Interviewer: What is the target, and where is the binder meant to sit?

Designer: It is a STAS domain-containing protein from Burkholderiales. The site is mostly helical, with small and nonpolar side chains lying beside charged ones. All structures and outcomes here come from comparing computed models, not from measurement.

Interviewer: The target sequence is: MPDSLDTLQSLTSLTVHNATSALEQGLDAIRSGQTKFDLRNVKAVDSAAVSVMLTWQRAAQDAGGVLELKNLPNNLKNLTKLYGVCSLVSSTLTAEDCGSAGGHAERSPSDLHHH

The starting binder, a nanobody, is: EVQLVESGGGLVQPGGSLTLSCAASGSTSSIFLTAWYRQAPGKKRELVAEIAKSGRIYYMDSVKGRFTISRDNAKNSVYLQMNSLRAEDTAVYYCAALTLDPNGEFIYHWGQGTLVTVSS

Structure prediction before any mutation:
């Protein structure tokens, strides 16, 4: 049985076109005490997704709680890395997780390691 | 561009009532929600109540049943009716409005604050 407390599973996009609706849905969930959002069904994203997620995180902090965003699809993960906000999305993400998604190009290791 | 002006703060005895007002001007059609925050000396700013353009309303637990948020769209104003005031409600109360710009960025706009003091 799925955890029916996660009202965000219905989101299929985080774009400028649904940013307001997505924001309000997440704020309602945060205000109702939800601490984890499962974003597995988000397929369409643009830069508004970062602003929505940051605003969700601010709202959770303002309510004295924490919010964890889980099961981010790769496109959404790549956006968080591009905007340098990986840690704001989930307390479980580490610098290595963000770096593993493509952060090692900046280390020009002459020995890309031992292959 | 959104500007917010709070009013209605003052000194009141425990058990008393106050009505705070937040008047918005400028690009008010862009506001998706308006909220009241408060900050007591030495404490973090905390969300008290909010009302979204959709009509969704939220209250923090400690004010439920005592505070009522409402909106008058004709006056571009949001109100906080505070009843049964307690000493712990003493704080500077701030109005905040959330707007969405064309690039999909959510922006908070803040008023200057109005002081509420609850003391015998």
């Amino acid at each position: 049985m799925p955890d029916s407390l996660d009202t965000l599973q219905s989101l299929t996009s985080l774009t400028v076109h649904n940013a307001t609706s997505a924001l309000e849905q997440g704020l309602d969930a945060i205000r109702s005490g939800q601490t984890k959002f499962d974003l597995r069904n988000v397929k369409a994203v643009d830069s508004a997704a970062v602003s929505v997620m940051l605003t969700w995180q601010r709202a959770a902090q303002d309510a004295g709680g924490v919010l964890e965003l889980k099961n981010l699809p790769n496109n959404l993960k790549n956006l968080t890395k591009l905007y340098g906000v990986c840690s704001l999305v989930s307390s479980t993400l580490t610098a290595e997780d963000c770096g593993s998604a493509g952060g090692h190009a900046e280390r020009s290791p002459s020995d890309l390691h031992h292959h | 561009e959104v500007q917010l002006v709070e009013s209605g703060g003052g000194l009141v005895q425990p058990g008393g009532s106050l009505t705070l007002s937040c008047a918005a001007s400028g690009s008010t059609s862009s506001i998706f929600l308006t909220a009241w925050y408060r900050q007591a000396p030495g404490k973090k700013r905390e969300l008290v109540a909010e009302i979204a353009k959709s009509g969704r309303i939220y209250y923090m637990d400690s004010v439920k049943g005592r505070f009522t948020i409402s909106r008058d769209n004709a006056k571009n104003s949001v109100y906080l009716q505070m009843n049964s005031l307690r000493a712990e409600d003493t704080a500077v109360y701030y109005c905040a409005a959330l707007t969405l710009d064309p690039n999909g960025e959510f922006i908070y706009h803040w008023g200057q604050g109005t002081l509420v003091t609850v003391s015998s």

How do they meet?

Designer: In the binder's CDR3 loop, Phe106 rests against target Ala19, Leu23, Ser51 and Val52, Leu98 against target Leu23, and Tyr108 against target Arg58. Phe32 of CDR1 meets target Thr20, while CDR2 faces target Glu24, Asp28 and Arg31. This is our initial working design.

Interviewer: What happens with valine in place of binder Gly104 and glycine in place of Phe106?

Designer: Predicted affinity falls sharply. Gly104 only grazes target Val16, Ala48 and Ser51, whereas Phe106 covers the patch around target Leu23 and makes a backbone hydrogen bond to Ser51. The mutant cannot be placed reliably. Losing the ring is a plausible cause, but the substitutions cannot be separated.

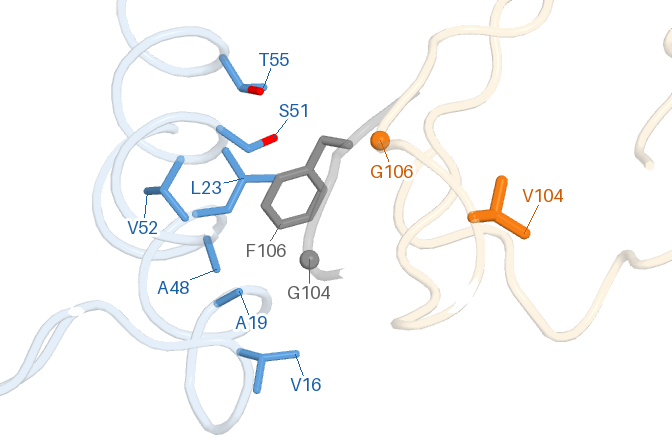
Gly106 and Val104 overlaid on the earlier pose near target Val16, Leu23 and Ser51, with old side chains gray, new ones orange and target residues blue. Dashes in these pictures mark polar contacts in a single prediction; the discussion ignores those that don't recur across predictions.

Interviewer: And valine in place of binder Arg56, with tryptophan in place of Pro102?

Designer: That is a far poorer predicted binder. In the working design, Arg56 lies against target Asp28 and Pro102 brushes target Val16; the mutant's placement is uncertain. Removing a positive charge near an acid could matter, as could loosening CDR3.

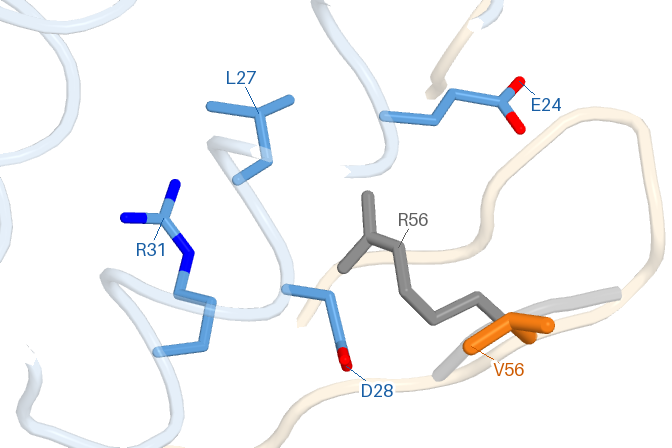
Valine in place of Arg56, overlaid on the earlier pose near target Glu24, Asp28 and Arg31.

Interviewer: What about glycine in place of binder Pro102 and isoleucine in place of Tyr108?

Designer: By the model, it is much less likely to bind. Pro102's light touch on target Val16 and Tyr108's contact with target Arg58 give way to no dependable arrangement. Glycine may make the loop floppier, and isoleucine lacks the flat face that suits arginine.

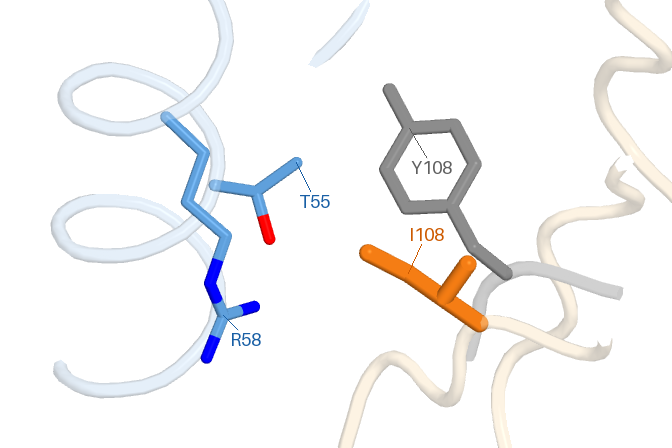
Isoleucine in place of Tyr108, with target Thr55 and Arg58.

Interviewer: Serine in place of binder Asn103?

Designer: Predicted affinity is about unchanged, so the working design stays. Asparagine skims target Ser47, and serine skims Val16 and Ala48 too. Target Glu24 meanwhile trades a hydrogen bond with binder Ser54 for a salt bridge with binder Arg56.

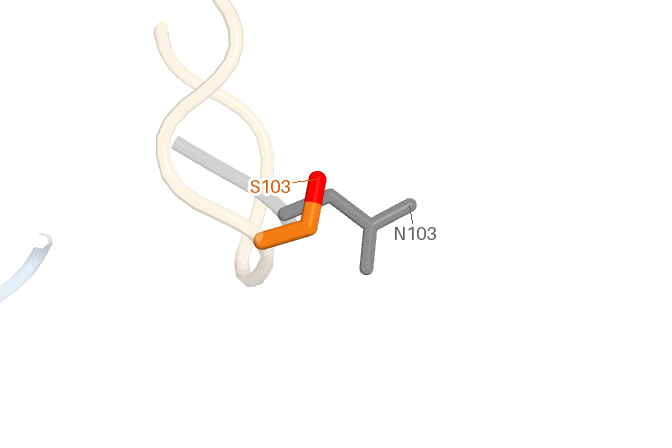
Serine in place of Asn103, with no target residue close enough to draw.

Interviewer: How about glutamine in place of both binder Tyr58 and Tyr108?

Designer: The modelled interface deteriorates badly. These tyrosines lie against target Arg31 and Arg58 respectively, and without them no convincing complex emerges. Glutamine can hydrogen bond but offers no ring, which suggests that at least one aromatic contact matters.

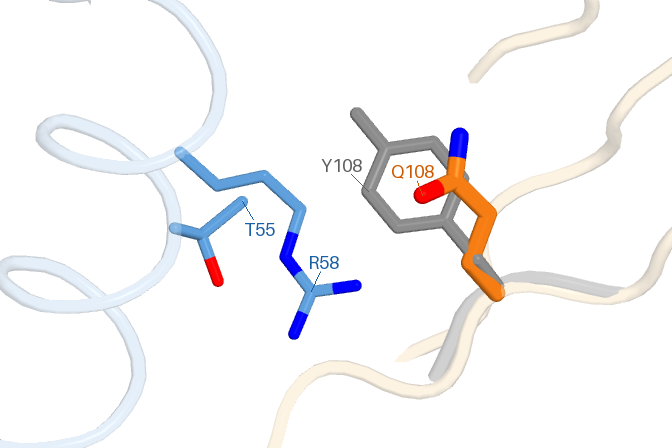
Glutamine in place of Tyr108, overlaid on the earlier pose near target Thr55 and Arg58.

Interviewer: Isoleucine in place of binder Leu33, and tryptophan in place of Phe106?

Designer: Predicted affinity decreases steeply. Leu33 scarcely reaches target Leu27, while Phe106 sits closely against target Leu23 and Val52. The mutant's contacts are uncertain. Tryptophan may be too bulky there, though it is not tested alone.

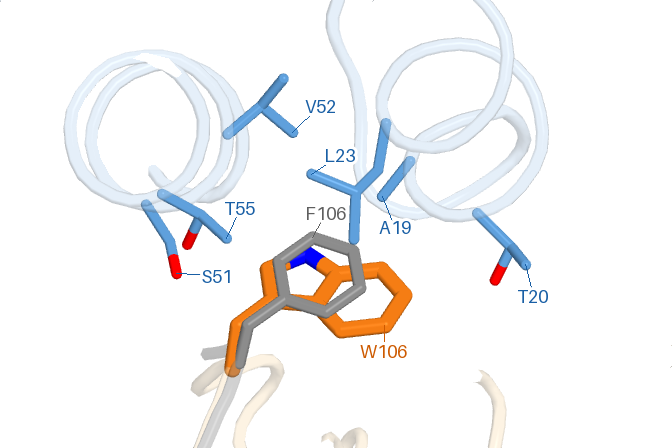
Tryptophan in place of Phe106, overlaid on the earlier pose near target Ala19, Leu23 and Val52.

Interviewer: What does serine in place of binder Gly104 do?

Designer: It gives an equivalent predicted binder and is not kept. Serine makes fuller contact than glycine with target Val16 and Ala48, but binder Ser54 loses its hydrogen bond to target Glu24. The effects may cancel.

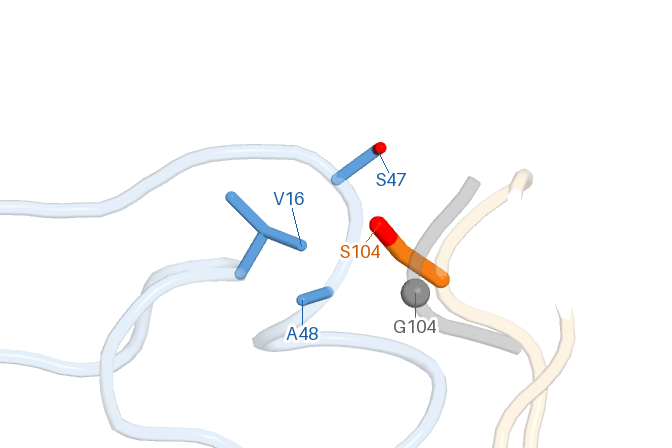
Serine in place of Gly104, with target Val16, Ser47 and Ala48.

Interviewer: And serine in place of both binder Phe32 and Leu98?

Designer: Predicted affinity falls a long way. The original residues cover target Thr20 and Leu23, and the mutant has no trustworthy placement. Small polar side chains at both positions probably leave too little nonpolar surface against that helix.

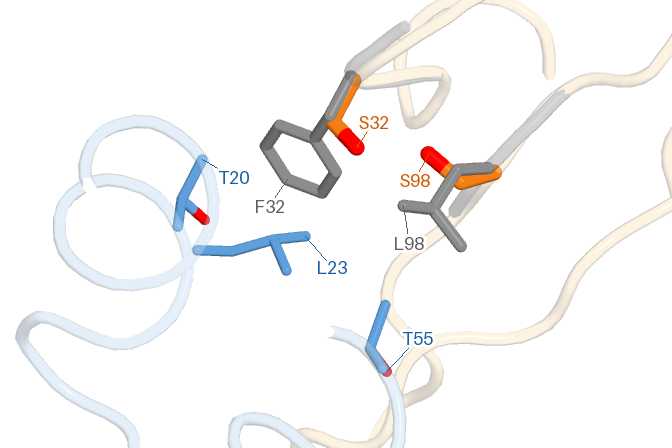
Ser32 and Ser98 overlaid on the earlier pose near target Thr20, Leu23 and Thr55.

Interviewer: Valine in place of binder Phe32?

Designer: Predicted affinity rises greatly, and this becomes the working design. Valine rests against target Thr20 just as phenylalanine does, so the contacts do not explain the gain. Perhaps a compact nonpolar side chain lets the neighbouring loops settle better.

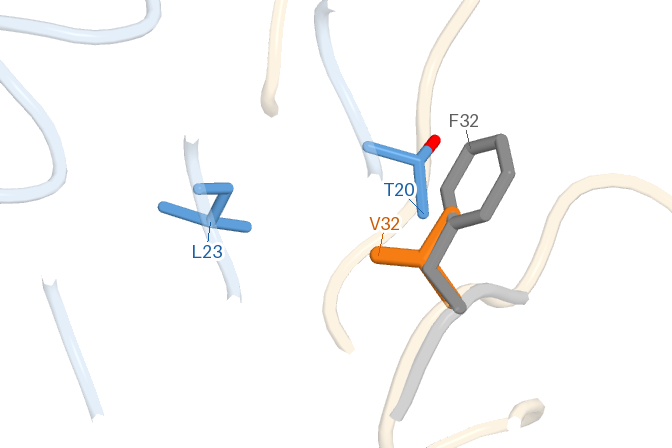
Valine in place of Phe32 near target Thr20 and Leu23, with the old binder overlaid on the new pose.

Interviewer: With Val32 kept, what of aspartate in place of binder Glu105 and serine in place of Phe106?

Designer: The mutant is far less likely to bind, by the model, and its position is unreliable. Glu105 only grazes target Ser51, so losing Phe106's broad nonpolar contact seems the likelier cause, though the pair cannot prove it.

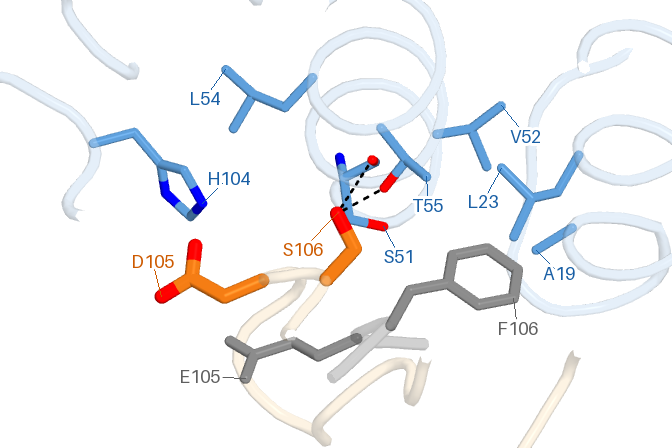
Ser106 and Asp105, with target residues including Leu23, Ser51 and Val52.

Interviewer: Serine in place of both binder Ala52 and Asn103?

Designer: Predicted affinity holds roughly steady, and neither is kept. Ala52's close contact with target Glu24 and Asn103's backbone hydrogen bond to target Ser47, both present in the current working design, fade to light touches. Neither appears essential.

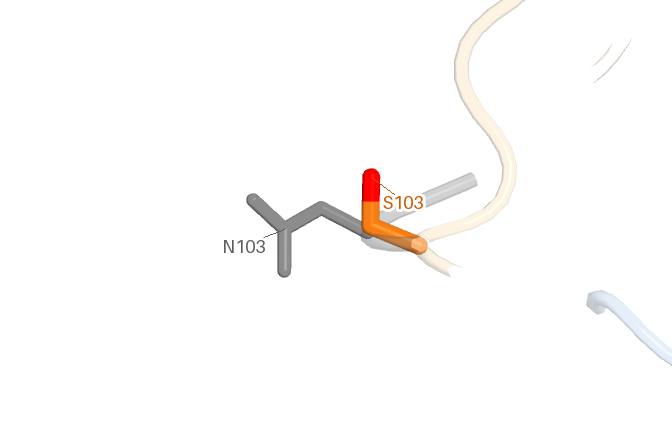
Serine in place of Asn103, with no target residue within drawing range.

Interviewer: Tyrosine in place of binder Phe106?

Designer: The modelled interface deteriorates severely. Phenylalanine's fit against target Ala19, Leu23, Ser51 and Val52 gives way to no reliable complex. The only addition is a hydroxyl, so the patch probably lacks either room or a hydrogen-bonding partner for it.

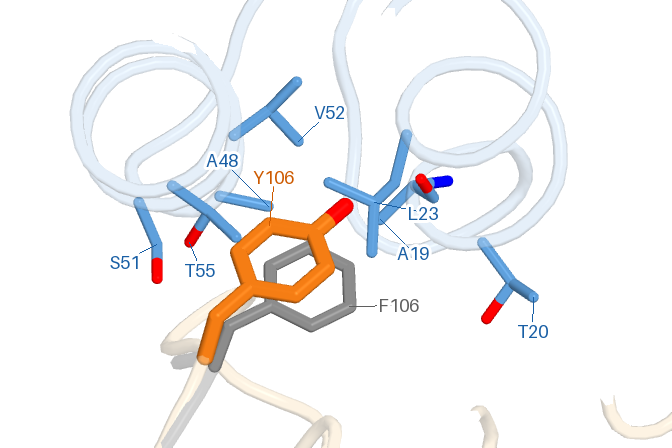
Tyrosine in place of Phe106, overlaid on the earlier pose near target Ala19, Leu23 and Val52.

Interviewer: What about arginine in place of binder Ser54?

Designer: By the model, it is about as likely to bind, and the working design stands. Serine hydrogen bonds to target Glu24; arginine leans against it without forming a salt bridge. Opposite charges need suitable geometry as well as proximity.

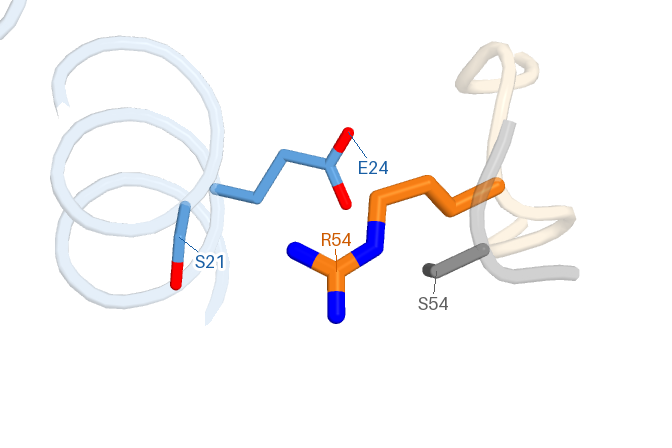
Arginine in place of Ser54, with target Ser21 and Glu24.

Interviewer: Valine in place of binder Phe106, with tryptophan in place of Tyr108?

Designer: Predicted affinity decreases. Valine meets target Leu23, Ser51 and Thr55, but loses Ala19, Val52 and the backbone hydrogen bond. Tryptophan only brushes target Thr55 and Arg58. Binder Val32 and Leu98 close in on target Leu23, apparently without making up the difference.

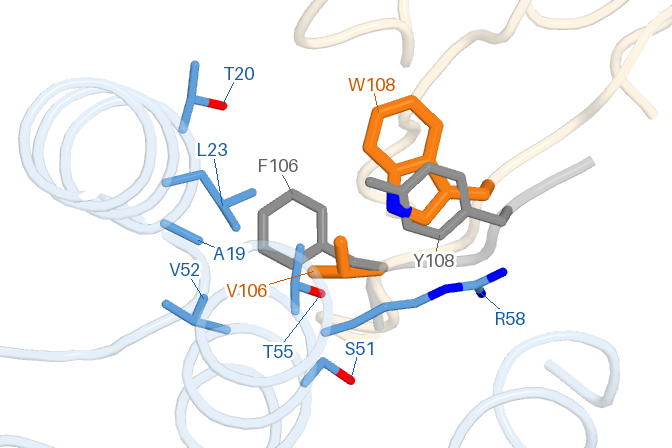
Val106 and Trp108, with target residues including Leu23, Ser51, Thr55 and Arg58.

Interviewer: Histidine in place of binder Phe106?

Designer: It is a much poorer predicted binder, with no credible placement to replace phenylalanine's contacts around target Leu23 and Val52. Histidine is aromatic but smaller and more polar, so a ring alone seems insufficient.

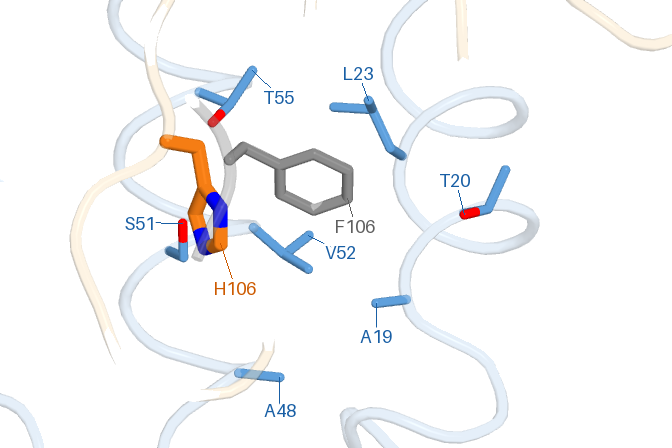
Histidine in place of Phe106, overlaid on the earlier pose near target Leu23, Ser51 and Val52.

Interviewer: Phenylalanine in place of binder Leu100, and arginine in place of Asn103?

Designer: The modelled interface improves, and both enter the working design. Leucine contacts target Ala19, whereas phenylalanine spans Ala19 and Thr20. Arg103 gives up the backbone hydrogen bond to target Ser47 and merely skims it. Binder Arg56 gains close contact and a salt bridge with target Glu24, although it also nears the like charge of target Arg31. The wider ring may help, but neither substitution can be credited alone.

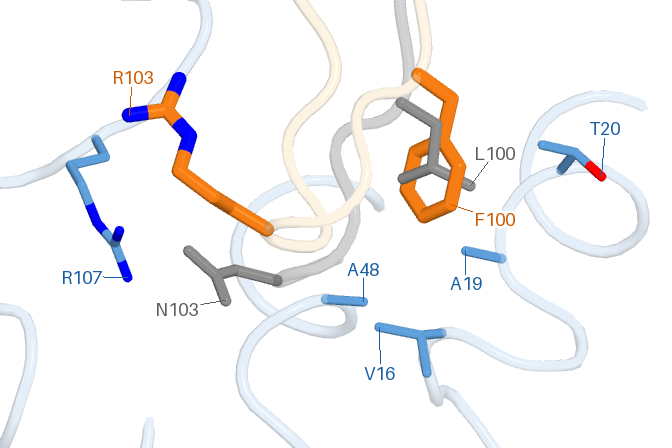
Phe100 and Arg103, with target residues including Val16, Ala19 and Thr20.

Interviewer: Which design ranks highest overall?

Designer: That one, carrying Val32, Phe100 and Arg103. It is a far better predicted binder than the start, with a confidently modelled interface. Its sequence is: EVQLVESGGGLVQPGGSLTLSCAASGSTSSIVLTAWYRQAPGKKRELVAEIAKSGRIYYMDSVKGRFTISRDNAKNSVYLQMNSLRAEDTAVYYCAALTFDPRGEFIYHWGQGTLVTVSS

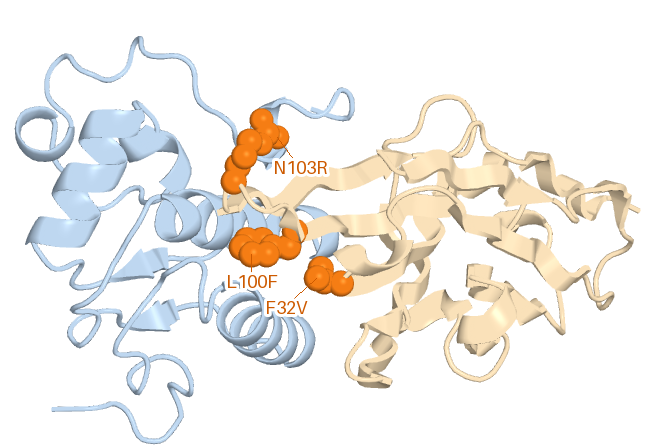
The whole final complex, with the target pale blue, the binder pale orange and side chains that differ from the start as orange spheres.

Interviewer: So what does this target want from a binder?

Designer: The predictions favor phenylalanine at binder position 106, set among target Ala19, Thr20, Leu23, Ser51, Val52 and Thr55. Nearby, they favor compact Val32 against target Thr20, and Phe100 over target Ala19 and Thr20, though Phe100 is seen only with Arg103.

On the charged side, the best model keeps binder Tyr58 and Tyr108 against target arginines, with salt bridges from binder Glu50 to target Arg31 and from binder Arg56 to target Glu24. Framework Tyr37 hydrogen bonds to target Asp62. None of these is varied alone, so their individual weight is uncertain.

Binder positions 52, 54, 103 and 104 tolerate some change. The predictions argue against polar or larger rings at 106, against replacing both arginine-facing tyrosines with glutamine, and against making 32 and 98 small and polar together.